Target, bacterial L-threonylcarbamoyladenylate synthase: MKNNALNINSSVEWLNAGKILAHPTESIWGLGCDALNEEAVNLIFKIKKRDKKKNFILLVKSLESFEKYLEEINTEDKTFLNKHWPGPYTFLIKYNEKLPTHLKNASGKIAIRVSNHLPIKLLFESFSGFMVSTSANISGDENINNPNHIMNYFEYEEMAYYDEILGDNKSPSTIIDLESRAIIRE

Starting binder, a 65-residue minibinder: NSSLKDFLEDLAERVGDGEALESEDDLRKRFQAVRKADKGLDDDDILDAAEALDAIIAQAKKLAQ

Backbone model:
Amino acid sequence: MKNNALNINSSVEWLNAGKILAHPTESIWGLGCDALNEEAVNLIFKIKKRDKKKNFILLVKSLESFEKYLEEINTEDKTFLNKHWPGPYTFLIKYNEKLPTHLKNASGKIAIRVSNHLPIKLLFESFSGFMVSTSANISGDENINNPNHIMNYFEYEEMAYYDEILGDNKSPSTIIDLESRAIIRE
Amino acid sequence: NSSLKDFLEDLAERVGDGEALESEDDLRKRFQAVRKADKGLDDDDILDAAEALDAIIAQAKKLAQ
């Protein structure tokens, strides 16, 4: 069998090539790609059978790495973000006009997480982009939390996985709207 | 169909029919109650629901002006 299990360096090369990487998160396996690669993002929408107008969570190295795409964040909001990040918290944050069009959506907000999951942190030491992260399923189906099953599930043969383990969290990340402080999911 | 999806579709229909909705705070509280009761929602489901709620509230505010 061709080995689809990738280490950090091979995963970074895979992402930089615009290909789809299954990756472990804090609690579940996800599908990801280089978020700045429009063809890769469109491919994830296609294989998930998901409407291109919908949002994905972006994993980023730090707030600072992504901040140029966001509406100005005041000191209180930055303090609040830094209290939770890195961590299992996803924030909905208003983006500005510089965000690439293929990442924009009707809400005007983008979902972002700075993960504290060590394998993801290590990946971002070498990967300079942002990573789309969506559940490893076809929209509406149950999550697939076994990388070998993920490789066989999708109607897309050019897929590999970041050969690391899930984090210790028993549930998905908390989702918070930054502006309103509304908890969307605990 | 999830309970959260049904909740949002009902709100969208009411706004589309010109009905006044309860306050934004009350709608968000109801959203939370329905979300907590609706098991099996993944990240994509939650993002979709949050986007839909925001759009509904924005439309309702425009109709109230």

The binder meets the site with two helices and the loop between them. On its second helix, Phe31, Gln32, Arg35 and Lys36 lie along the target's C-terminal stretch, Ile183 to Glu186. Binder Asp42, in the loop, hydrogen-bonds to target Ser135 and Asn137. On the third helix, Ile46 and Leu47 make nonpolar contacts, while Asp43, Asp44, Asp48 and Asp54 pair with the target's Arg185, Lys48, Arg50 and Lys109, respectively. All structures and changes in binding come from computation, and none has been measured. Each round mutates the binder in its best form so far, called the template, and is judged against it.

Round 1. For Gln32→Leu + Leu47→Asp, predicted binding to the target is much lower. In the template, Gln32 hydrogen-bonds to the backbone of target Ile183 and Ile184, and Leu47 rests against target Asn55, Phe56 and Ala111. The variant has no reliable bound structure. Leucine cannot make those side-chain hydrogen bonds, and aspartate brings charge to a largely nonpolar spot, so either could be responsible.

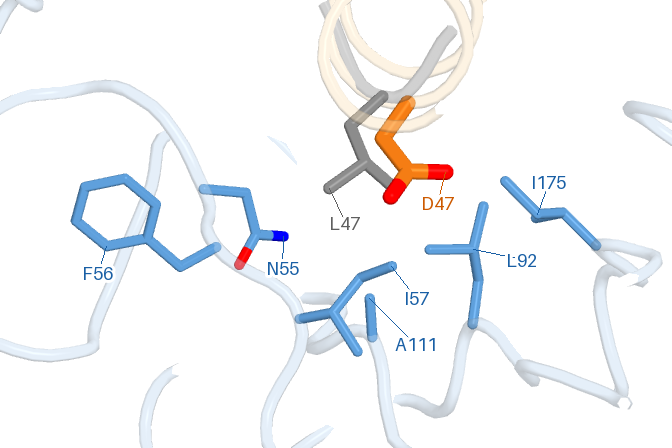
Leu47→Asp, laid onto the earlier design's pose near target Asn55, Phe56 and Ala111, with the old side chain gray, the new one orange and target residues blue. These views use one predicted model apiece and draw its polar contacts as dashes; the text counts only contacts that most of the models share.

Round 2. Regarding the target, the Arg28→Tyr variant is predicted to be a better binder than the template. Arg28, on the second helix, has no lasting contact, whereas the tyrosine lies against target Ala182 and Ile184. Its ring probably covers nonpolar surface that arginine leaves unused, outweighing the loss of the hydrogen bond from binder Gln32 to target Ile184. Tyr28 is carried forward.

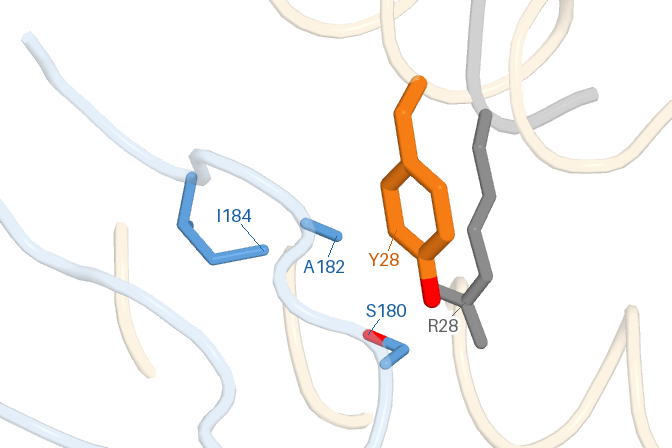
Arg28→Tyr beside target Ser180, Ala182 and Ile184.

Round 3. In the presence of Asp44→Glu + Leu47→Phe, modelled binding appears greatly diminished. Asp44 forms salt bridges with target Lys48 and Arg50 and a hydrogen bond to Thr134, close to where Leu47 sits. Both replacements keep the original chemistry but are larger, and no convincing complex emerges. Crowding is a plausible cause, though it cannot be assigned to one mutation.

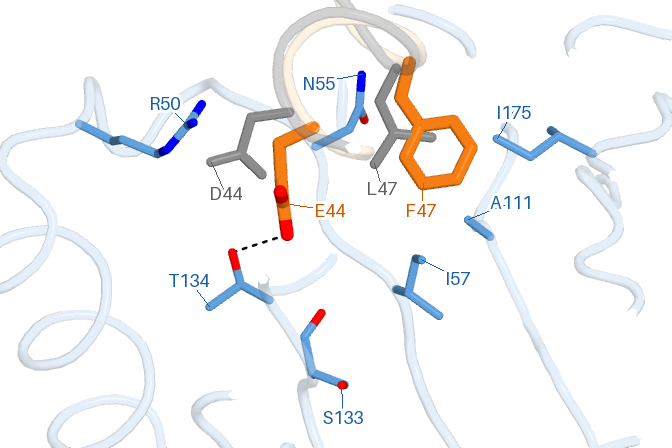
Asp44→Glu + Leu47→Phe among target Arg50, Asn55, Ala111 and Thr134.

Round 4. For the Asp43→Glu variant, the interface is expected to bind worse. Like aspartate, the glutamate touches target Ile57 and pairs with Arg185, and it also leans against that arginine. However, binder Leu47 loses contact with target Asn55. The extra methylene may preserve the charge pair at the cost of shifting the third helix.

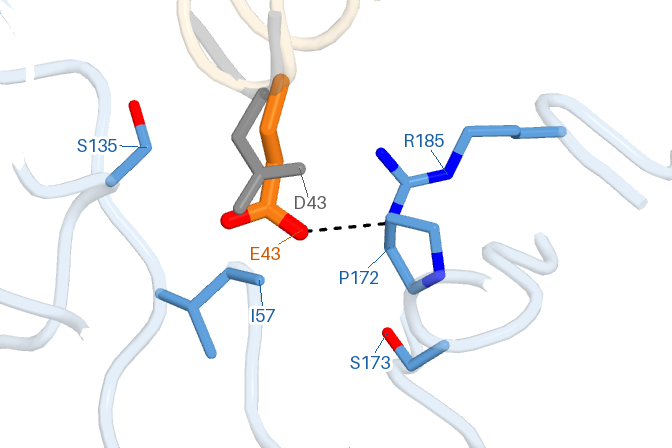
Asp43→Glu with target Ile57, Pro172 and Arg185.

Round 5. Consider Gln32→Ala + Asp44→Lys. Relative to the template, predicted affinity is sharply lowered, and the binder cannot be placed with confidence. Alanine removes most of the side chain that touches target Ile183. Lysine puts a positive charge where Asp44 pairs with target Lys48 and Arg50. Repulsion seems the likelier cause, but the two mutations are not separated.

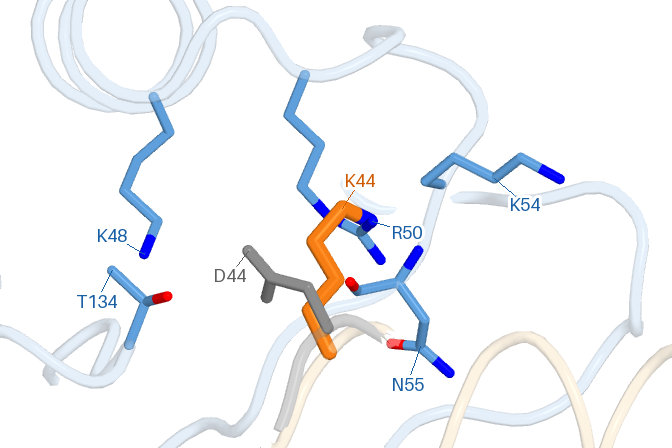
Asp44→Lys, laid onto the earlier design's pose near target Lys48, Arg50 and Thr134.

Round 6. For Gln32→Glu + Lys36→Ile, computed binding is far lower. In the template, Gln32 touches target Ile183 and Lys36 forms a salt bridge with target Glu186. The variant, which has no dependable pose, removes that positive partner and adds an acid nearby. Together the mutations may make the second helix too negative for this end of the target.

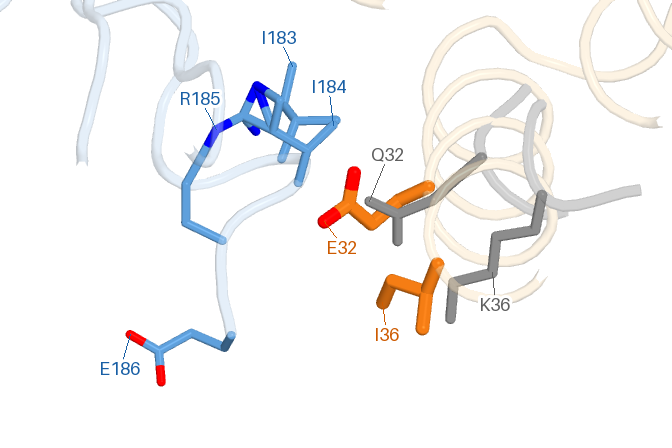
Gln32→Glu + Lys36→Ile alongside target Ile183 to Glu186.

Round 7. Regarding the target, the Leu47→Ile variant is predicted to be about as good a binder as the template. The side chain moves from target Asn55, Phe56 and Ala111 to Ile57, Leu92 and Ile175, still in nonpolar surroundings. Binder Gln32, Asp48 and Glu51 gain polar contacts with target Ile184, Lys54 and Ser107, respectively, while Lys36 and Asp44 lose their salt bridges. These exchanges seem to cancel, and the template keeps leucine.

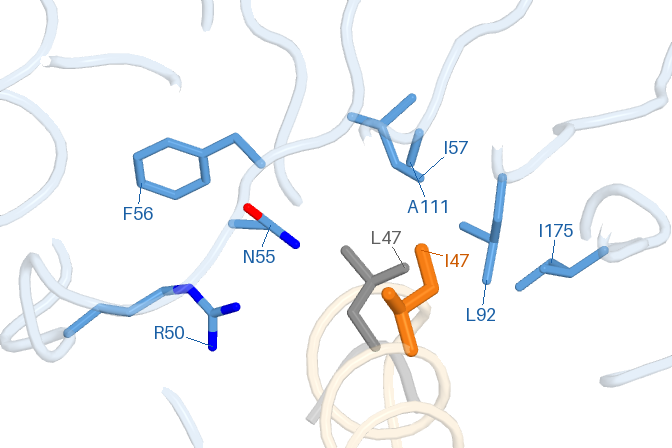
Leu47→Ile amid target Asn55, Phe56, Ile57, Leu92, Ala111 and Ile175.

Round 8. In the presence of Asp48→Arg, predicted binding appears severely diminished. Asp48 pairs with target Arg50 and rests against Lys54, in a loop that also carries Lys53. With arginine, no trustworthy complex is obtained, most likely because a long cation now faces a strongly basic patch.

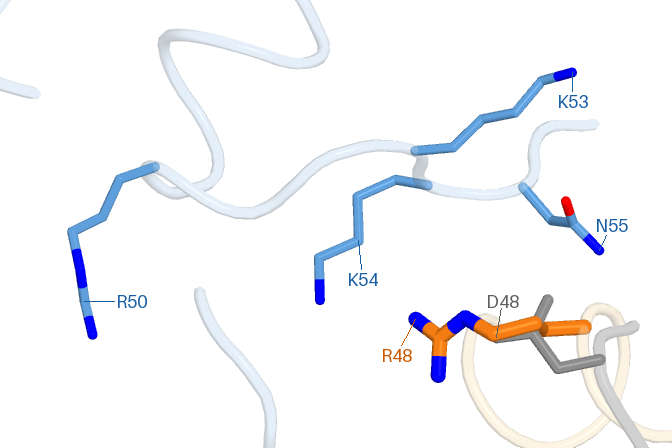
Asp48→Arg facing target Arg50, Lys53 and Lys54.

Round 9. For the Leu47→Gln variant, the modelled interface binds much worse. Glutamine is close to leucine in size, yet the complex becomes too uncertain to show any replacement for the contacts with target Asn55, Phe56 and Ala111. An amide is probably costly to bury here, which suggests that this pocket selects for nonpolar character.

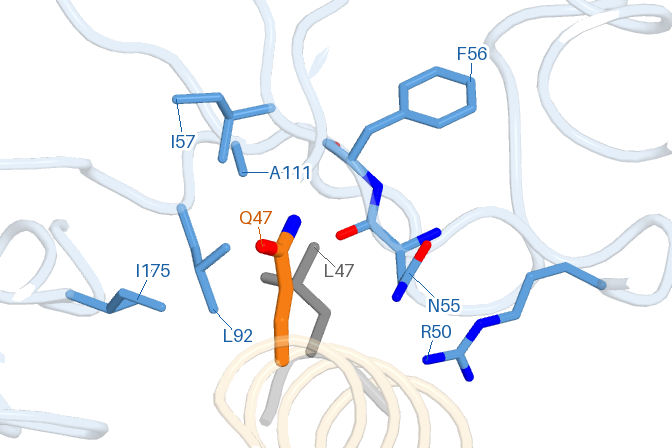
Leu47→Gln near target Asn55, Phe56, Leu92 and Ala111.

Round 10. Consider Leu47→Ala. Relative to the template, expected affinity is greatly lowered, again without a settled pose. Alanine is nonpolar, but its methyl group presumably cannot fill the space that leucine occupies against target Phe56 and Ala111. Taken with the other variants at this position, the result points to a need for a medium-sized aliphatic side chain.

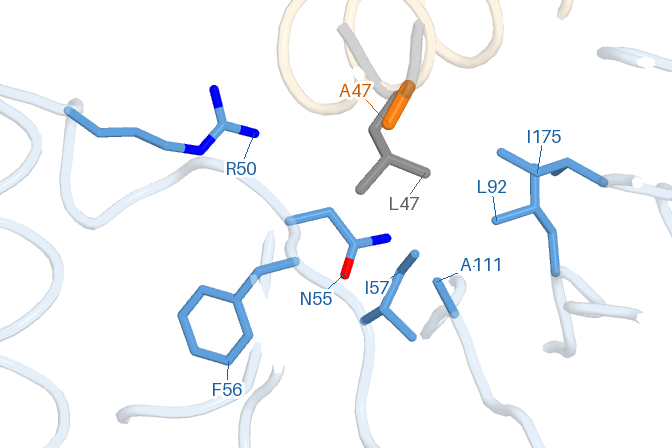
Leu47→Ala, laid onto the earlier design's pose near target Asn55, Phe56 and Ala111.

Round 11. For Glu51→Met, predicted binding is roughly steady. Glu51 lies against target Ala106 and Ser107, whereas methionine reaches Asn55 and Leu92. Binder Gln32 gains contact with target Ile184, and Asp43 trades Ile57 for Pro172. Binder Asp44 gains a hydrogen bond to target Ser135 but gives up its bond to Thr134 and its salt bridge with Arg50. The new packing may merely offset these losses, and Glu51 stays.

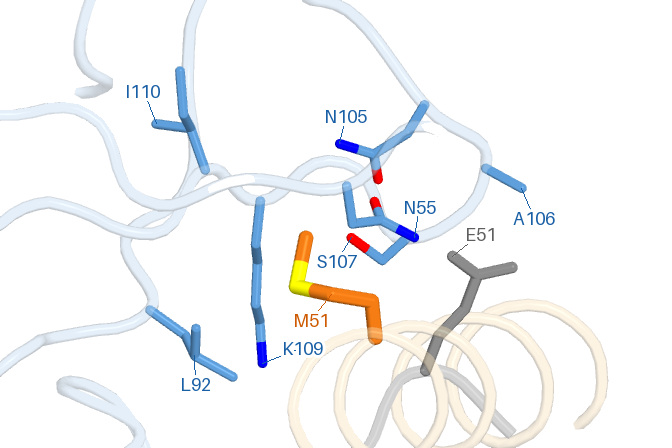
Glu51→Met with target Asn55, Leu92, Ala106 and Ser107.

Round 12. Regarding the target, the Asp43→Asn variant is computed to be a far worse binder than the template. Asparagine has nearly the shape of aspartate and could in principle still touch target Ile57, but it cannot form the salt bridge with Arg185. No credible pose is found. Since glutamate costs less, charge seems to matter most here, and length second.

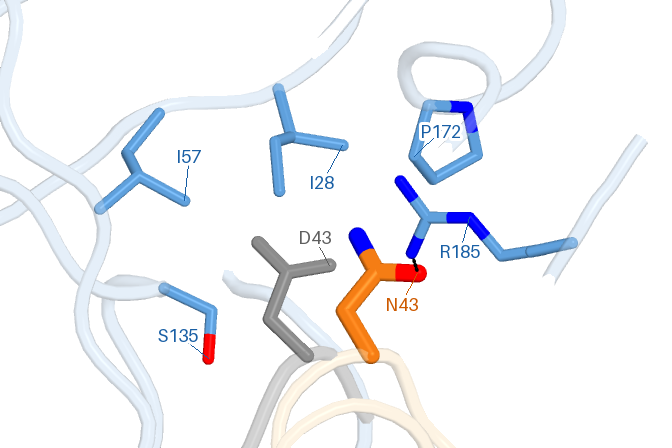
Asp43→Asn near target Ile57, Ser135 and Arg185.

Round 13. In the presence of Arg35→Gln, predicted binding appears enhanced. Glutamine, like arginine, hydrogen-bonds to the backbone of target Ile184 and lies against Arg185, so the contacts do not explain the gain. One possibility is that a neutral side chain avoids repulsion from Arg185. The salt bridge from binder Lys36 to target Glu186 disappears, which suggests it is dispensable. Gln35 joins Tyr28 in the template.

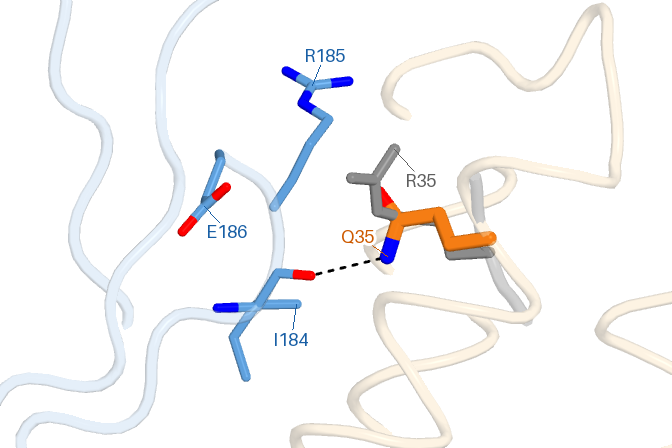
Arg35→Gln beside target Ile184, Arg185 and Glu186.

Round 14. For the Gln32→His + Ala55→Leu variant, the interface is predicted to bind better. Histidine exchanges the glutamine's hydrogen bond to the backbone of target Ile183 for packing against Ile183 and Glu186. On the third helix, Ala55 has no regular partner, whereas leucine reaches target Ala106. Binder Glu51 also gains a salt bridge with target Lys54. Broader coverage on both helices may account for the gain, but neither mutation is tested alone. Both are carried forward.

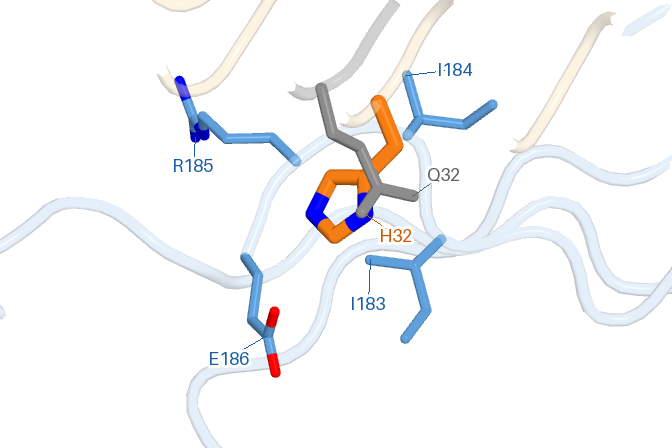
Gln32→His against target Ile183, Ile184 and Glu186.

Round 15. Consider Asn1→Met. Relative to the template, modelled affinity is neither appreciably raised nor lowered. The binder's N-terminal residue makes no sustained target contact in either form, so the added hydrophobicity presumably has nothing to engage. Asn1 is retained.

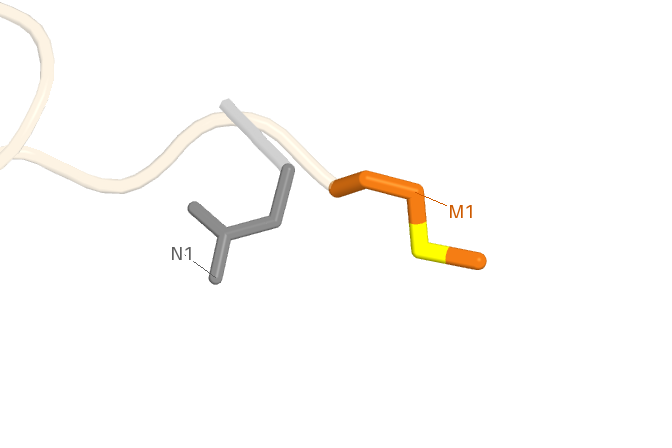
Asn1→Met, with no target residue close enough to draw.

Round 16. For Gln59→Glu, computed binding is essentially steady. This position is on the third helix, but neither side chain holds a contact with the target. An added acid apparently brings little without a basic partner in reach, and the template is unchanged.

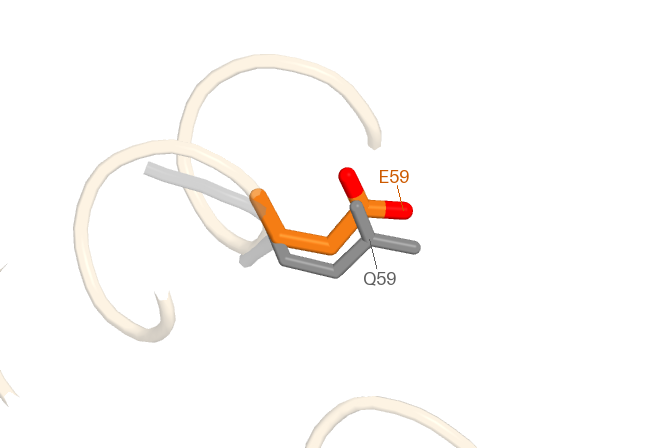
Gln59→Glu, with no target residue near enough to be shown.

Round 17. Regarding the target, the Lys29→Ala + Ala33→Glu variant is expected to be about as good a binder as the template. Both positions lie on the second helix and stay clear of the target before and after mutation. Making the helix more negative seems to be tolerated at such sites. The mutations are not adopted.

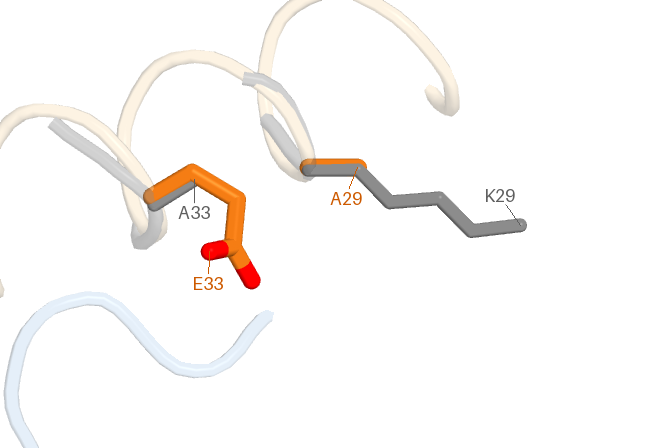
Lys29→Ala + Ala33→Glu, with no target residue in drawing range.

The best design overall is the template from round 14, carrying Arg28→Tyr + Gln32→His + Arg35→Gln + Ala55→Leu. It is predicted to bind far better than the starting binder, and its interface is modelled with confidence.

Final binder: NSSLKDFLEDLAERVGDGEALESEDDLYKRFHAVQKADKGLDDDDILDAAEALDLIIAQAKKLAQ

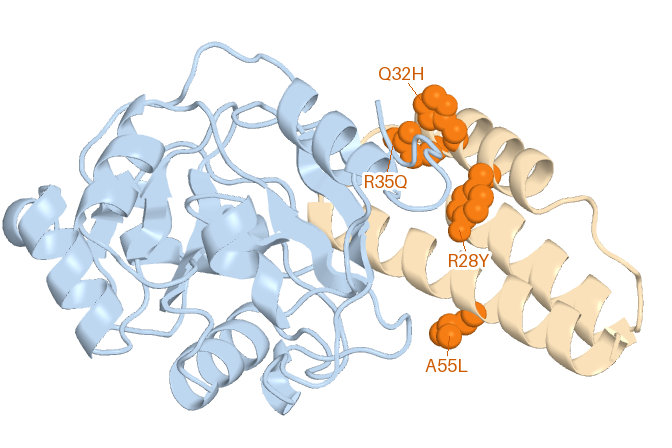
The whole final complex, with the target pale blue, the binder pale orange and the side chains that differ from the start as orange spheres.

For this target, the predictions favor a nonpolar anchor ringed by acids on the binder's third helix. Position 47 needs leucine or isoleucine, and smaller or polar residues fare badly. Aspartate is preferred at 43, opposite target Arg185, and an acid suits 48, opposite Arg50. Asp44, by target Lys48 and Arg50, is best kept, although it is only ever changed alongside another residue. Position 51 accepts glutamate or methionine. Binder Phe31, Asp42, Ile46 and Asp54 also contact the target but remain untested.

Around this core, the predictions favor tyrosine at 28 over target Ala182 and Ile184, neutral glutamine at 35 beside Arg185, and His32 together with Leu55, which touch Ile183 and Ala106, respectively. They argue against positive charge facing the target's basic loop from Arg50 to Lys54, against neutralizing or lengthening Asp43, and against enlarging positions 44 and 47 together. The mutations tried away from the interface make little predicted difference.